# An antibody Fv against an arginine-rich site on a YkgJ family protein

Arginine is an awkward residue to bury: its charged tip needs polar partners to replace water, while its long stem needs something to rest against. This site on the YkgJ family cysteine cluster protein from Euryarchaeota archaeon posed that problem repeatedly, with arginines on an N-terminal loop and on nearby helices.

Target sequence: MRNRWWSAGLRFECQPDCGACCSSNGGIVYLNADEVKRIAKHEGLDAKRWVKERASRSRNGRIVLGHRADGACIYLEEDSKCSIHEFKPTQCKAFPWWRENLRTPGSWAKVKRECPGIDDPDAPLIDPNTIRGWMSRDDQVSRGIKRI

Starting Fv: VH: DVQLQESGPSLVKPSQTLSLTCSVTGDSFKDGYWSWIRKFPGNRLEYMGYVDFDGISEYNPSLKSRISITRDTSKNQYYLDLNSVTTEDTATYYCANDDLDYWGQGTLVTVSA VL: DIVLTQSPATLSVTPGNSVSLSCRASQSVDKNLHWYQQKSHESPRLLIKYASTLVSGIPSRFSGSGSGTDFTLSINSVETEDFGMYFCQQDWDAPLTFGGGTKLEIK

In silico complex, binder last:
Amino acid sequence: MRNRWWSAGLRFECQPDCGACCSSNGGIVYLNADEVKRIAKHEGLDAKRWVKERASRSRNGRIVLGHRADGACIYLEEDSKCSIHEFKPTQCKAFPWWRENLRTPGSWAKVKRECPGIDDPDAPLIDPNTIRGWMSRDDQVSRGIKRI
Amino acid sequence: DVQLQESGPSLVKPSQTLSLTCSVTGDSFKDGYWSWIRKFPGNRLEYMGYVDFDGISEYNPSLKSRISITRDTSKNQYYLDLNSVTTEDTATYYCANDDLDYWGQGTLVTVSA
Amino acid sequence: DIVLTQSPATLSVTPGNSVSLSCRASQSVDKNLHWYQQKSHESPRLLIKYASTLVSGIPSRFSGSGSGTDFTLSINSVETEDFGMYFCQQDWDAPLTFGGGTKLEIK
Repeated sequence: MRNRWWSAGLRFECQPDCGACCSSNGGIVYLNADEVKRIAKHEGLDAKRWVKERASRSRNGRIVLGHRADGACIYLEEDSKCSIHEFKPTQCKAFPWWRENLRTPGSWAKVKRECPGIDDPDAPLIDPNTIRGWMSRDDQVSRGIKRI
Repeated sequence: DVQLQESGPSLVKPSQTLSLTCSVTGDSFKDGYWSWIRKFPGNRLEYMGYVDFDGISEYNPSLKSRISITRDTSKNQYYLDLNSVTTEDTATYYCANDDLDYWGQGTLVTVSA
Repeated sequence: DIVLTQSPATLSVTPGNSVSLSCRASQSVDKNLHWYQQKSHESPRLLIKYASTLVSGIPSRFSGSGSGTDFTLSINSVETEDFGMYFCQQDWDAPLTFGGGTKLEIK
């Protein structure tokens, strides 16, 4: 299955003290309305204010998770932990199972360079149906929203 | 086992849209990736693109503004539309599965005035 | 795009002799390099997948080797049925690409 090169499953386990996916010019994280409201409430802001002060916009005008000038997520702390871990967006939970990461073995190899949990021989084998499920959830939320 | 068969016109005029159908029998059509490939005179092969199990298509960038690959799971068919053809689009067109180990027999499409 | 360069373009051989066909990639494709045969008026037939794995039903006189950027298809003791076109193809990165082909013909 060369177009579905991952049909036997893939090994992955997020490393406990790793913030690599939050600290680089990784993928853009789109948000849905419920995620925006939940994160804003956690920070004591109404949703519209949170979008104005914390979020960014994609080229097509959709609300995305904010990042610093160096490309790191605004919620990445010095200890490599996510300050909103309990409220992580769906795309962050679905990582690495994004369609663009799975498109080819080469795409996966690029992500592997920055994510030590990918293809770790000690990691559990994630079955293709689980991978499809995360890919579908990621596809849905990655359409994004323009307004809260 | 999978069987694929191309169908469509063998002659298309320049500036028109080339439209082909691939009929698939055998394996589960709705769960697969389904490809189009063409072979030019002079034996050069070009991978054109595919439609996947979610109905999402990916195209060779060389064709991106002119190509559409779609499917109809109720008919076990998928389609190639190539817009604004020129004589340089004259080729044998093949449909194929995701492993590229099952190919249709190919259909020659000539683009000529 | 990953460019696959096949050499030679034409290879003339007397049946019974052995040949090697070369495919070079413009960047590493790891082992994601496959070999096809296409005879006149037929569809391509997969011979070797993943650089070196012989496909079921393909004669054992065919073999493949290589990884990264340099790949070889070998045919031991060429038979008359082996004449035709040979293509390499990579699926390491999108878009999938084919080599320009090697024509194997009778000397």

All structures and binding outcomes here were computational predictions, and none came from an experiment. Residues were numbered sequentially along each chain, without an antibody numbering scheme.

In the starting model, heavy-chain Asp52 and Asp54 formed salt bridges with target Arg99, heavy-chain Glu58 with target Arg103, and heavy-chain Asp98 with target Arg4. Light-chain Asp91 paired with target Arg2, and light-chain Trp92 lay across target Pro105, Gly106 and Ala109. Each trial mutated the parent, the best design at that point, and was compared with it.

## The heavy-chain loops and target Arg103

Trial 1, heavy-chain E58L, left computed binding about the same, and the parent was kept. Leucine traded the salt bridge to target Arg103 for packing against that residue, suggesting that contact with the arginine could substitute for pairing with its charge.

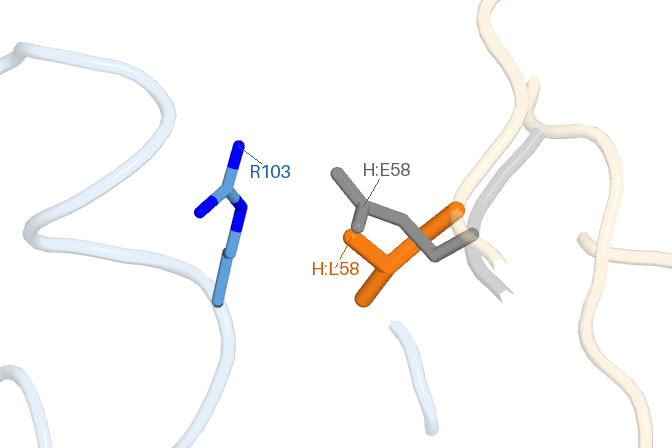
Heavy-chain E58L beside target Arg103, with the old side chain gray, the new one orange and target residues blue. These views use one predicted model apiece and draw its polar contacts as dashes; a bond that most other predictions lack is treated as absent in the text.

In trial 2, heavy-chain G32I was disfavored by the calculation. This CDR-H1 glycine had no stable target contact, and the mutant could not be placed reliably. A branched side chain may have fitted the loop poorly, but the contacts offered no explanation.

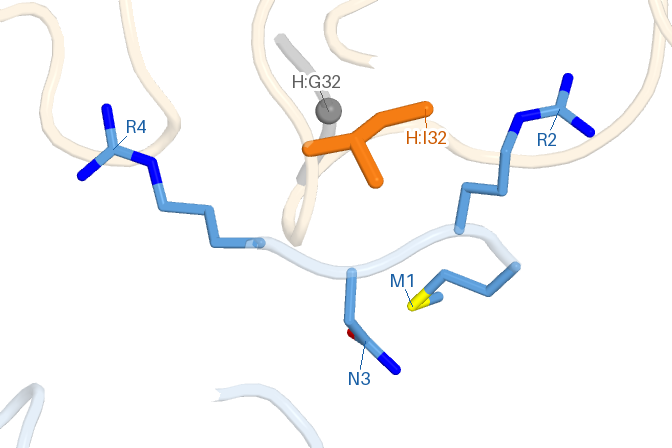
Heavy-chain G32I with target Met1 through Arg4.

Trial 3 combined heavy-chain D99F and D101E, made little difference to computed binding and was not carried forward. In CDR-H3, Phe99 only grazed target Arg2, where aspartate had made a backbone hydrogen bond. Position 101 had no steady contact in either form.

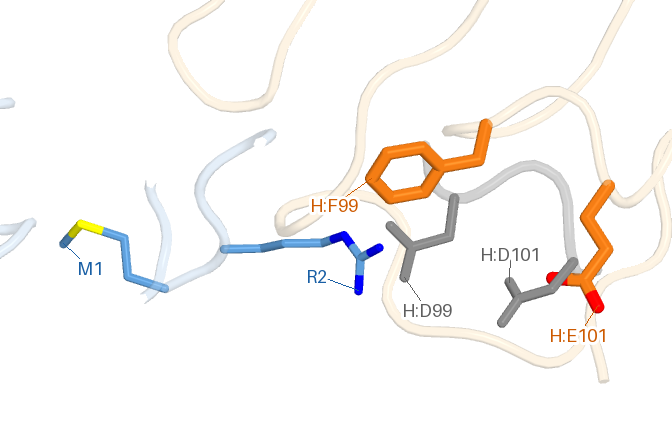
Heavy-chain D99F and D101E with target Met1 and Arg2.

With light-chain A94D in trial 4, computed binding went up, and the mutant became the parent. The CDR-L3 alanine had only brushed target Thr104, whereas aspartate packed against both Arg103 and Thr104, plausibly helped by the arginine's opposite charge. Elsewhere, heavy-chain Asp31 gained a backbone hydrogen bond to target Arg132, heavy-chain Phe53 reached target Met135, and heavy-chain Asp54 hydrogen-bonded to target Ser136. The benefit may therefore have been spread across the interface.

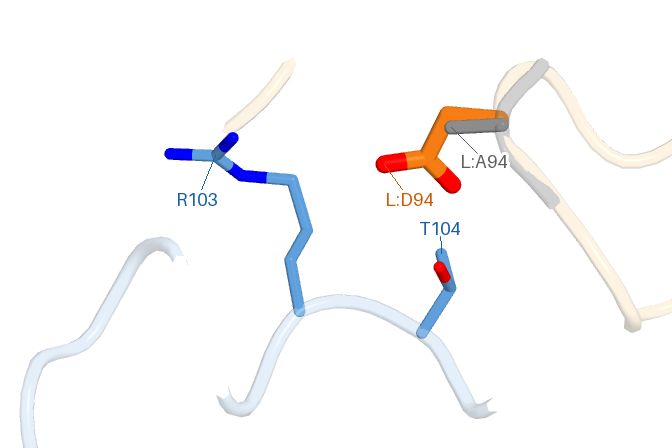
Light-chain A94D with target Arg103 and Thr104.

## The target's N-terminal loop and Arg132 helix

Trial 5 introduced heavy-chain D54S and D99E with light-chain D91G and D93N, and computed binding went down. Heavy-chain Ser54 gave up the salt bridge to target Arg99 and the hydrogen bond to Ser136, a plausible but unisolated cause. Heavy-chain residue 99 moved from target Asn3 to Met1, while the mutated light-chain positions kept their contacts.

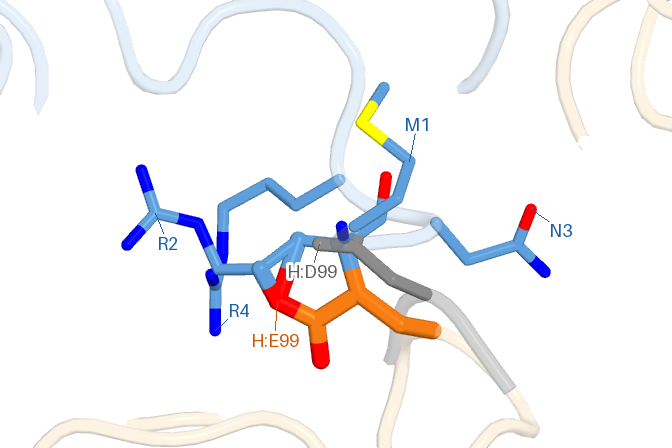
Heavy-chain D99E with target Met1 through Arg4.

Heavy-chain G32E, F53S, N97L and D98Q, in trial 6, came out level in the calculation, so the parent stayed. Ser53 lost the packing against target Arg132 and Met135, and Gln98 lost the salt bridge to target Arg4. The Fv shifted, however, and heavy-chain Asp54 paired with that arginine instead, perhaps compensating.

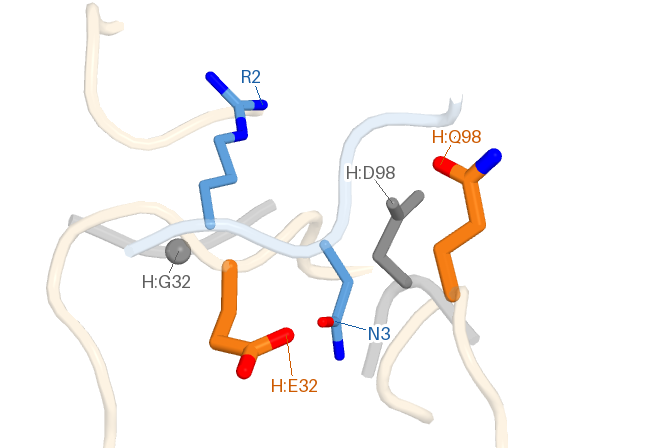
Heavy-chain D98Q and G32E with target Arg2 and Asn3, the old binder overlaid on the new pose.

Trial 7 joined heavy-chain F29Y, F53L and N97A to light-chain D93G and was strongly disfavored by the calculation. In the parent, heavy-chain Phe53 had covered target Arg132 and Met135, and light-chain Asp93 had hydrogen-bonded to target Thr104. No dependable complex emerged to show which mutation mattered.

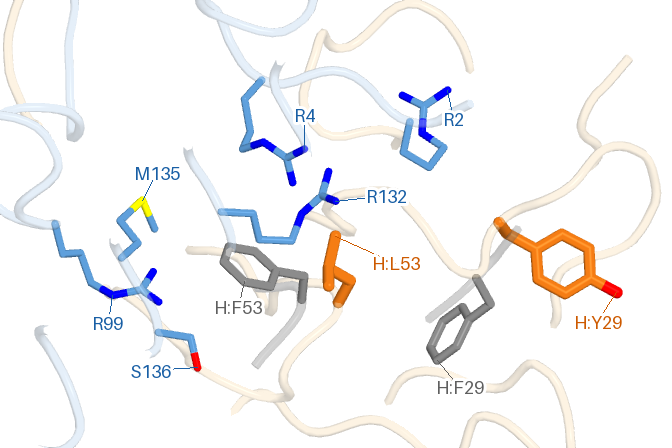
Heavy-chain F53L and F29Y with target residues including Arg4, Arg132 and Met135.

## CDR-L3 at target Pro105, and the heavy-chain rim

Trial 8 made heavy-chain G32E, E58R and N97S plus light-chain W92Q, and computed binding fell. Light-chain Gln92 kept the backbone hydrogen bonds to target Thr104 and Gly106 but lost the broad packing of the tryptophan ring. Heavy-chain Arg58 put a positive charge beside target Arg103, and in the shifted pose heavy-chain Asp98 no longer paired with target Arg4. Any of these could have contributed.

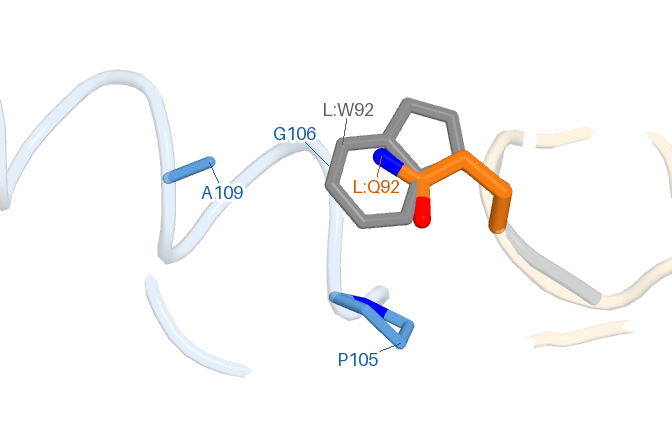
Light-chain W92Q with target Pro105, Gly106 and Ala109.

Heavy-chain E58D and light-chain W92R, in trial 9, sent computed binding sharply down. The first shortened the acid paired with target Arg103, and the second replaced the ring over target Pro105 with a cation. Both were plausible liabilities, though the mutant's placement was too uncertain to confirm either.

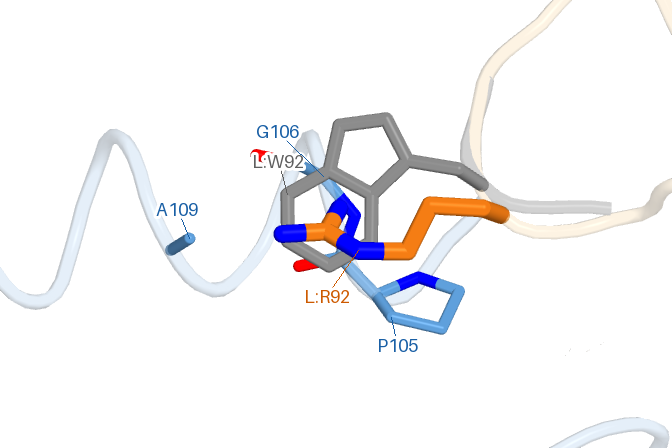
Light-chain W92R with target Pro105, Gly106 and Ala109.

In trial 10, heavy-chain D31P, G32S, D54E and D98Q were heavily disfavored by the calculation. The parent's Asp31, Asp54 and Asp98 had engaged target Arg132, Arg99 and Arg4, respectively. Disturbing them together may have been too much, and no reliable pose resulted.

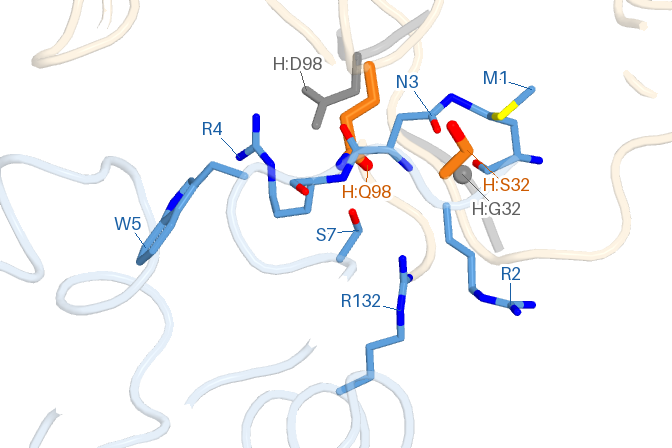
Heavy-chain D98Q and G32S overlaid on the parent's pose, with target residues including Arg2, Asn3, Arg4 and Arg132.

Trial 11 paired heavy-chain G32Y and I56G with light-chain D91Y and W92R; computed binding held steady, and the parent was retained. The Fv docked differently, with heavy-chain Tyr32 taking over from Ile56 against target Arg99 and Asp139. Light-chain Tyr91 met target Arg103 and Thr104, while light-chain Arg92 kept the backbone hydrogen bonds and contact with target Pro105. The new aromatic packing may have offset the missing tryptophan.

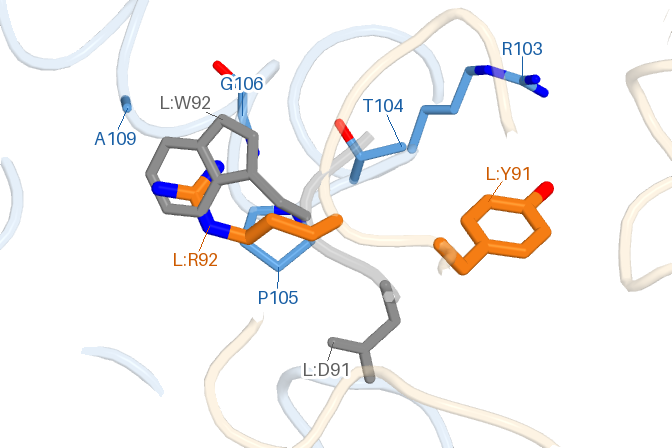
Light-chain W92R and D91Y with target Arg103 through Gly106 and Ala109.

Under heavy-chain D27K, D31R and Y33F with light-chain D94S, in trial 12, computed binding dropped steeply. The mutations removed the light-chain acid beside target Arg103, altered the heavy-chain ring against target Arg4 and turned CDR-H1 acids into bases. Repulsion from the target's arginines was a reasonable inference, but there was no trustworthy pose to check.

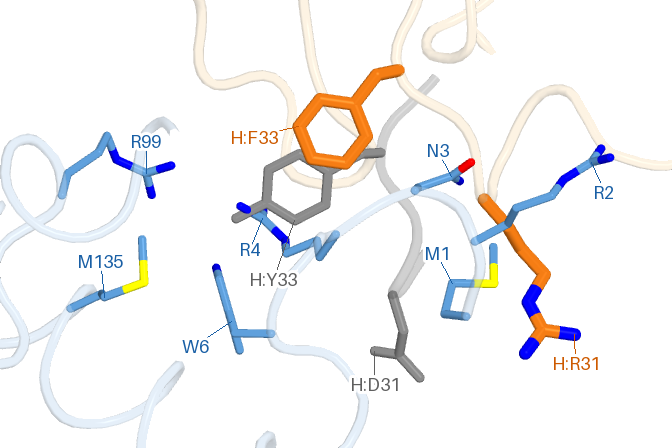
Heavy-chain Y33F and D31R with target residues including Arg2, Arg4, Arg99 and Met135.

## CDR-H3 and target Arg2

Trial 13, heavy-chain N97T and D101E with light-chain D91N and L96G, was favored by the calculation and became the parent. The new residues made little direct contact: heavy-chain Thr97 and Glu101 skimmed target Arg2, light-chain Asn91 skimmed target Thr104 and Pro105, and light-chain Gly96 had no steady partner. The gain may have been indirect, since heavy-chain Asp99 now formed a salt bridge with target Arg2, and heavy-chain Tyr33 and Tyr50 gained packing against target Asn3 and Arg4, respectively. No single mutation could be credited.

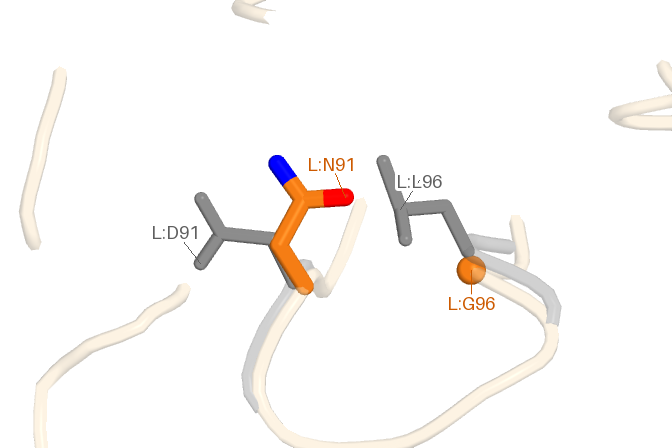
Light-chain D91N and L96G, with no target residue near enough to be drawn.

## CDR-H2 and the light-chain loops along the target helices

In trial 14, heavy-chain E58K lowered computed binding. Lysine lost the salt bridge to target Arg103 and found no other partner, although light-chain Asp94 picked up that arginine. Since leucine had been tolerated here in an earlier parent, the likelier problem was the positive charge or the absence of replacement packing.

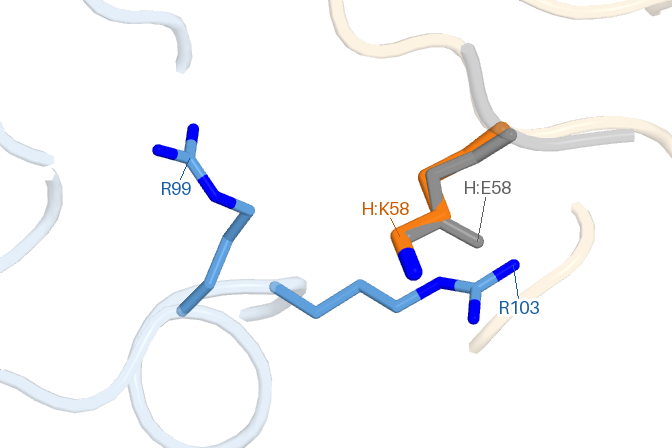
Heavy-chain E58K with target Arg99 and Arg103.

Heavy-chain Y33F, F53S, I56M and Y102F made up trial 15, which the calculation strongly disfavored. Phe33 and Met56 preserved their predecessors' packing, but Ser53 let go of target Arg132 and Met135, and Phe102 of target Arg2. Hydrogen bonds to target Arg132 and Ser136 also disappeared, suggesting a loosened hold on that helix without the new salt bridge seen in trial 6.

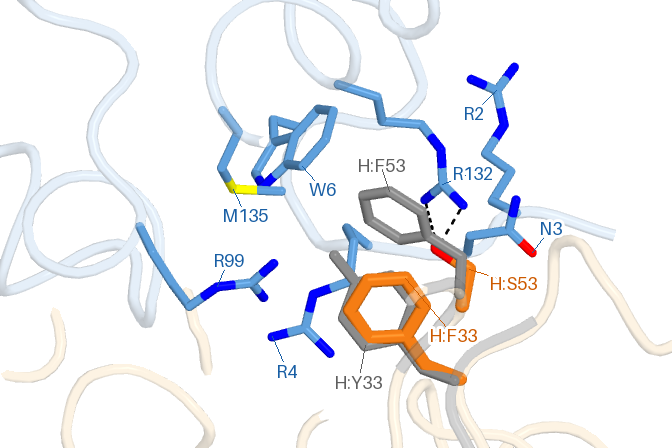
Heavy-chain Y33F and F53S with target residues including Asn3, Arg4, Arg132 and Met135.

Trial 16 combined heavy-chain I56P with light-chain D30S, N91Y and W92N, and computed binding went far down. Proline replaced a side chain resting on target Arg99 and may have strained CDR-H2, while light-chain Asn92 offered much less surface for target Pro105. The mutant could not be placed with confidence, leaving the cause unresolved.

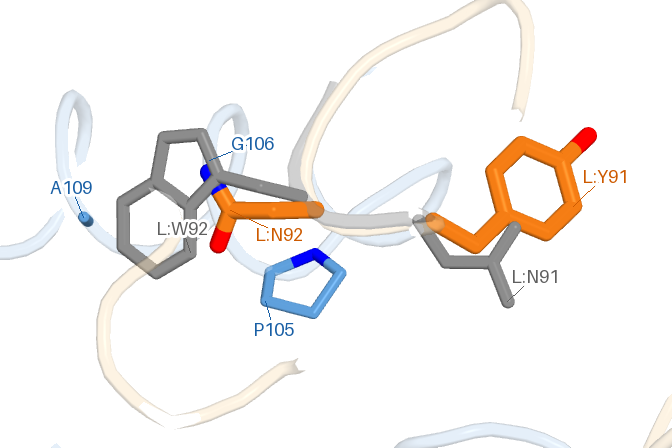
Light-chain W92N and N91Y with target Pro105, Gly106 and Ala109.

Trial 17 combined heavy-chain D54E with light-chain N32A; computed binding rose, and both were kept. In this parent, heavy-chain Asp54 no longer paired with target Arg99. Glutamate restored that salt bridge, probably through its longer reach, while still hydrogen-bonding to target Ser136 and lying near the like-charged Asp139. Light-chain Ala32 kept the packing against target Pro105, now joined by light-chain Asn91. Neither mutation was tested alone.

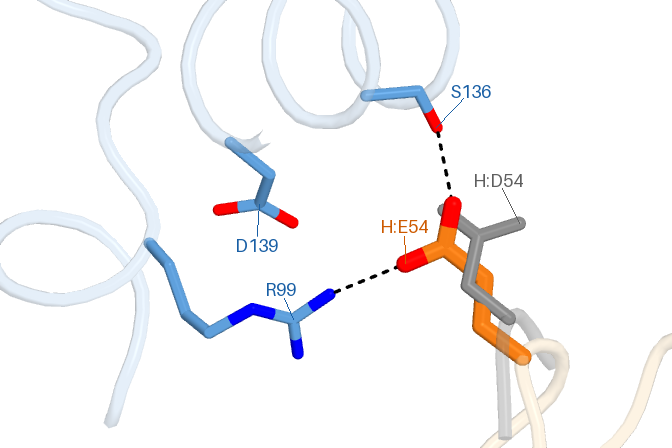
Heavy-chain D54E with target Arg99, Ser136 and Asp139.

## The whole interface

The design from trial 17 was the best overall, with computed binding far above the start. It carried heavy-chain D54E, N97T and D101E and light-chain N32A, D91N, A94D and L96G.

Final Fv: VH: DVQLQESGPSLVKPSQTLSLTCSVTGDSFKDGYWSWIRKFPGNRLEYMGYVDFEGISEYNPSLKSRISITRDTSKNQYYLDLNSVTTEDTATYYCATDDLEYWGQGTLVTVSA VL: DIVLTQSPATLSVTPGNSVSLSCRASQSVDKALHWYQQKSHESPRLLIKYASTLVSGIPSRFSGSGSGTDFTLSINSVETEDFGMYFCQQNWDDPGTFGGGTKLEIK

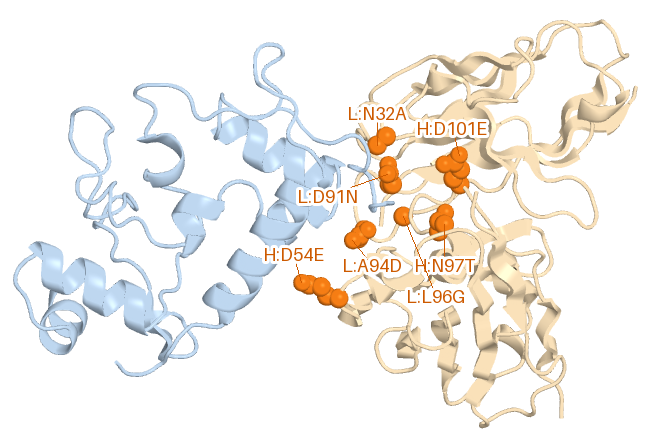
The final complex, with the target pale blue, the binder pale orange and side chains that differ from the start as orange spheres.

The predictions favored acids within reach of the target's arginines, with aromatic rings alongside. In the confidently modelled final complex, target Arg99 paired with heavy-chain Asp52 and Glu54, target Arg103 with heavy-chain Glu58, and target Arg2 with heavy-chain Asp99 and Glu101. Target Arg4 paired with heavy-chain Asp98 and light-chain Asp94, the latter from the only mutation that raised computed binding on its own. Heavy-chain Tyr33 and Tyr50 lay against target Arg4, heavy-chain Phe53 against target Arg132, and heavy-chain Tyr102 against target Arg2.

At the uncharged patch around target Pro105, the predictions favored a broad ring at light-chain position 92, backed by backbone hydrogen bonds. Trp92 was replaced only alongside other mutations, and every such variant was disfavored except one that docked differently.

The calculation argued against positive charge at heavy-chain position 58 and, less certainly, in CDR-H1. It also generally disfavored changing several established contacts at once, and the variants that tolerated such losses had found new contacts elsewhere.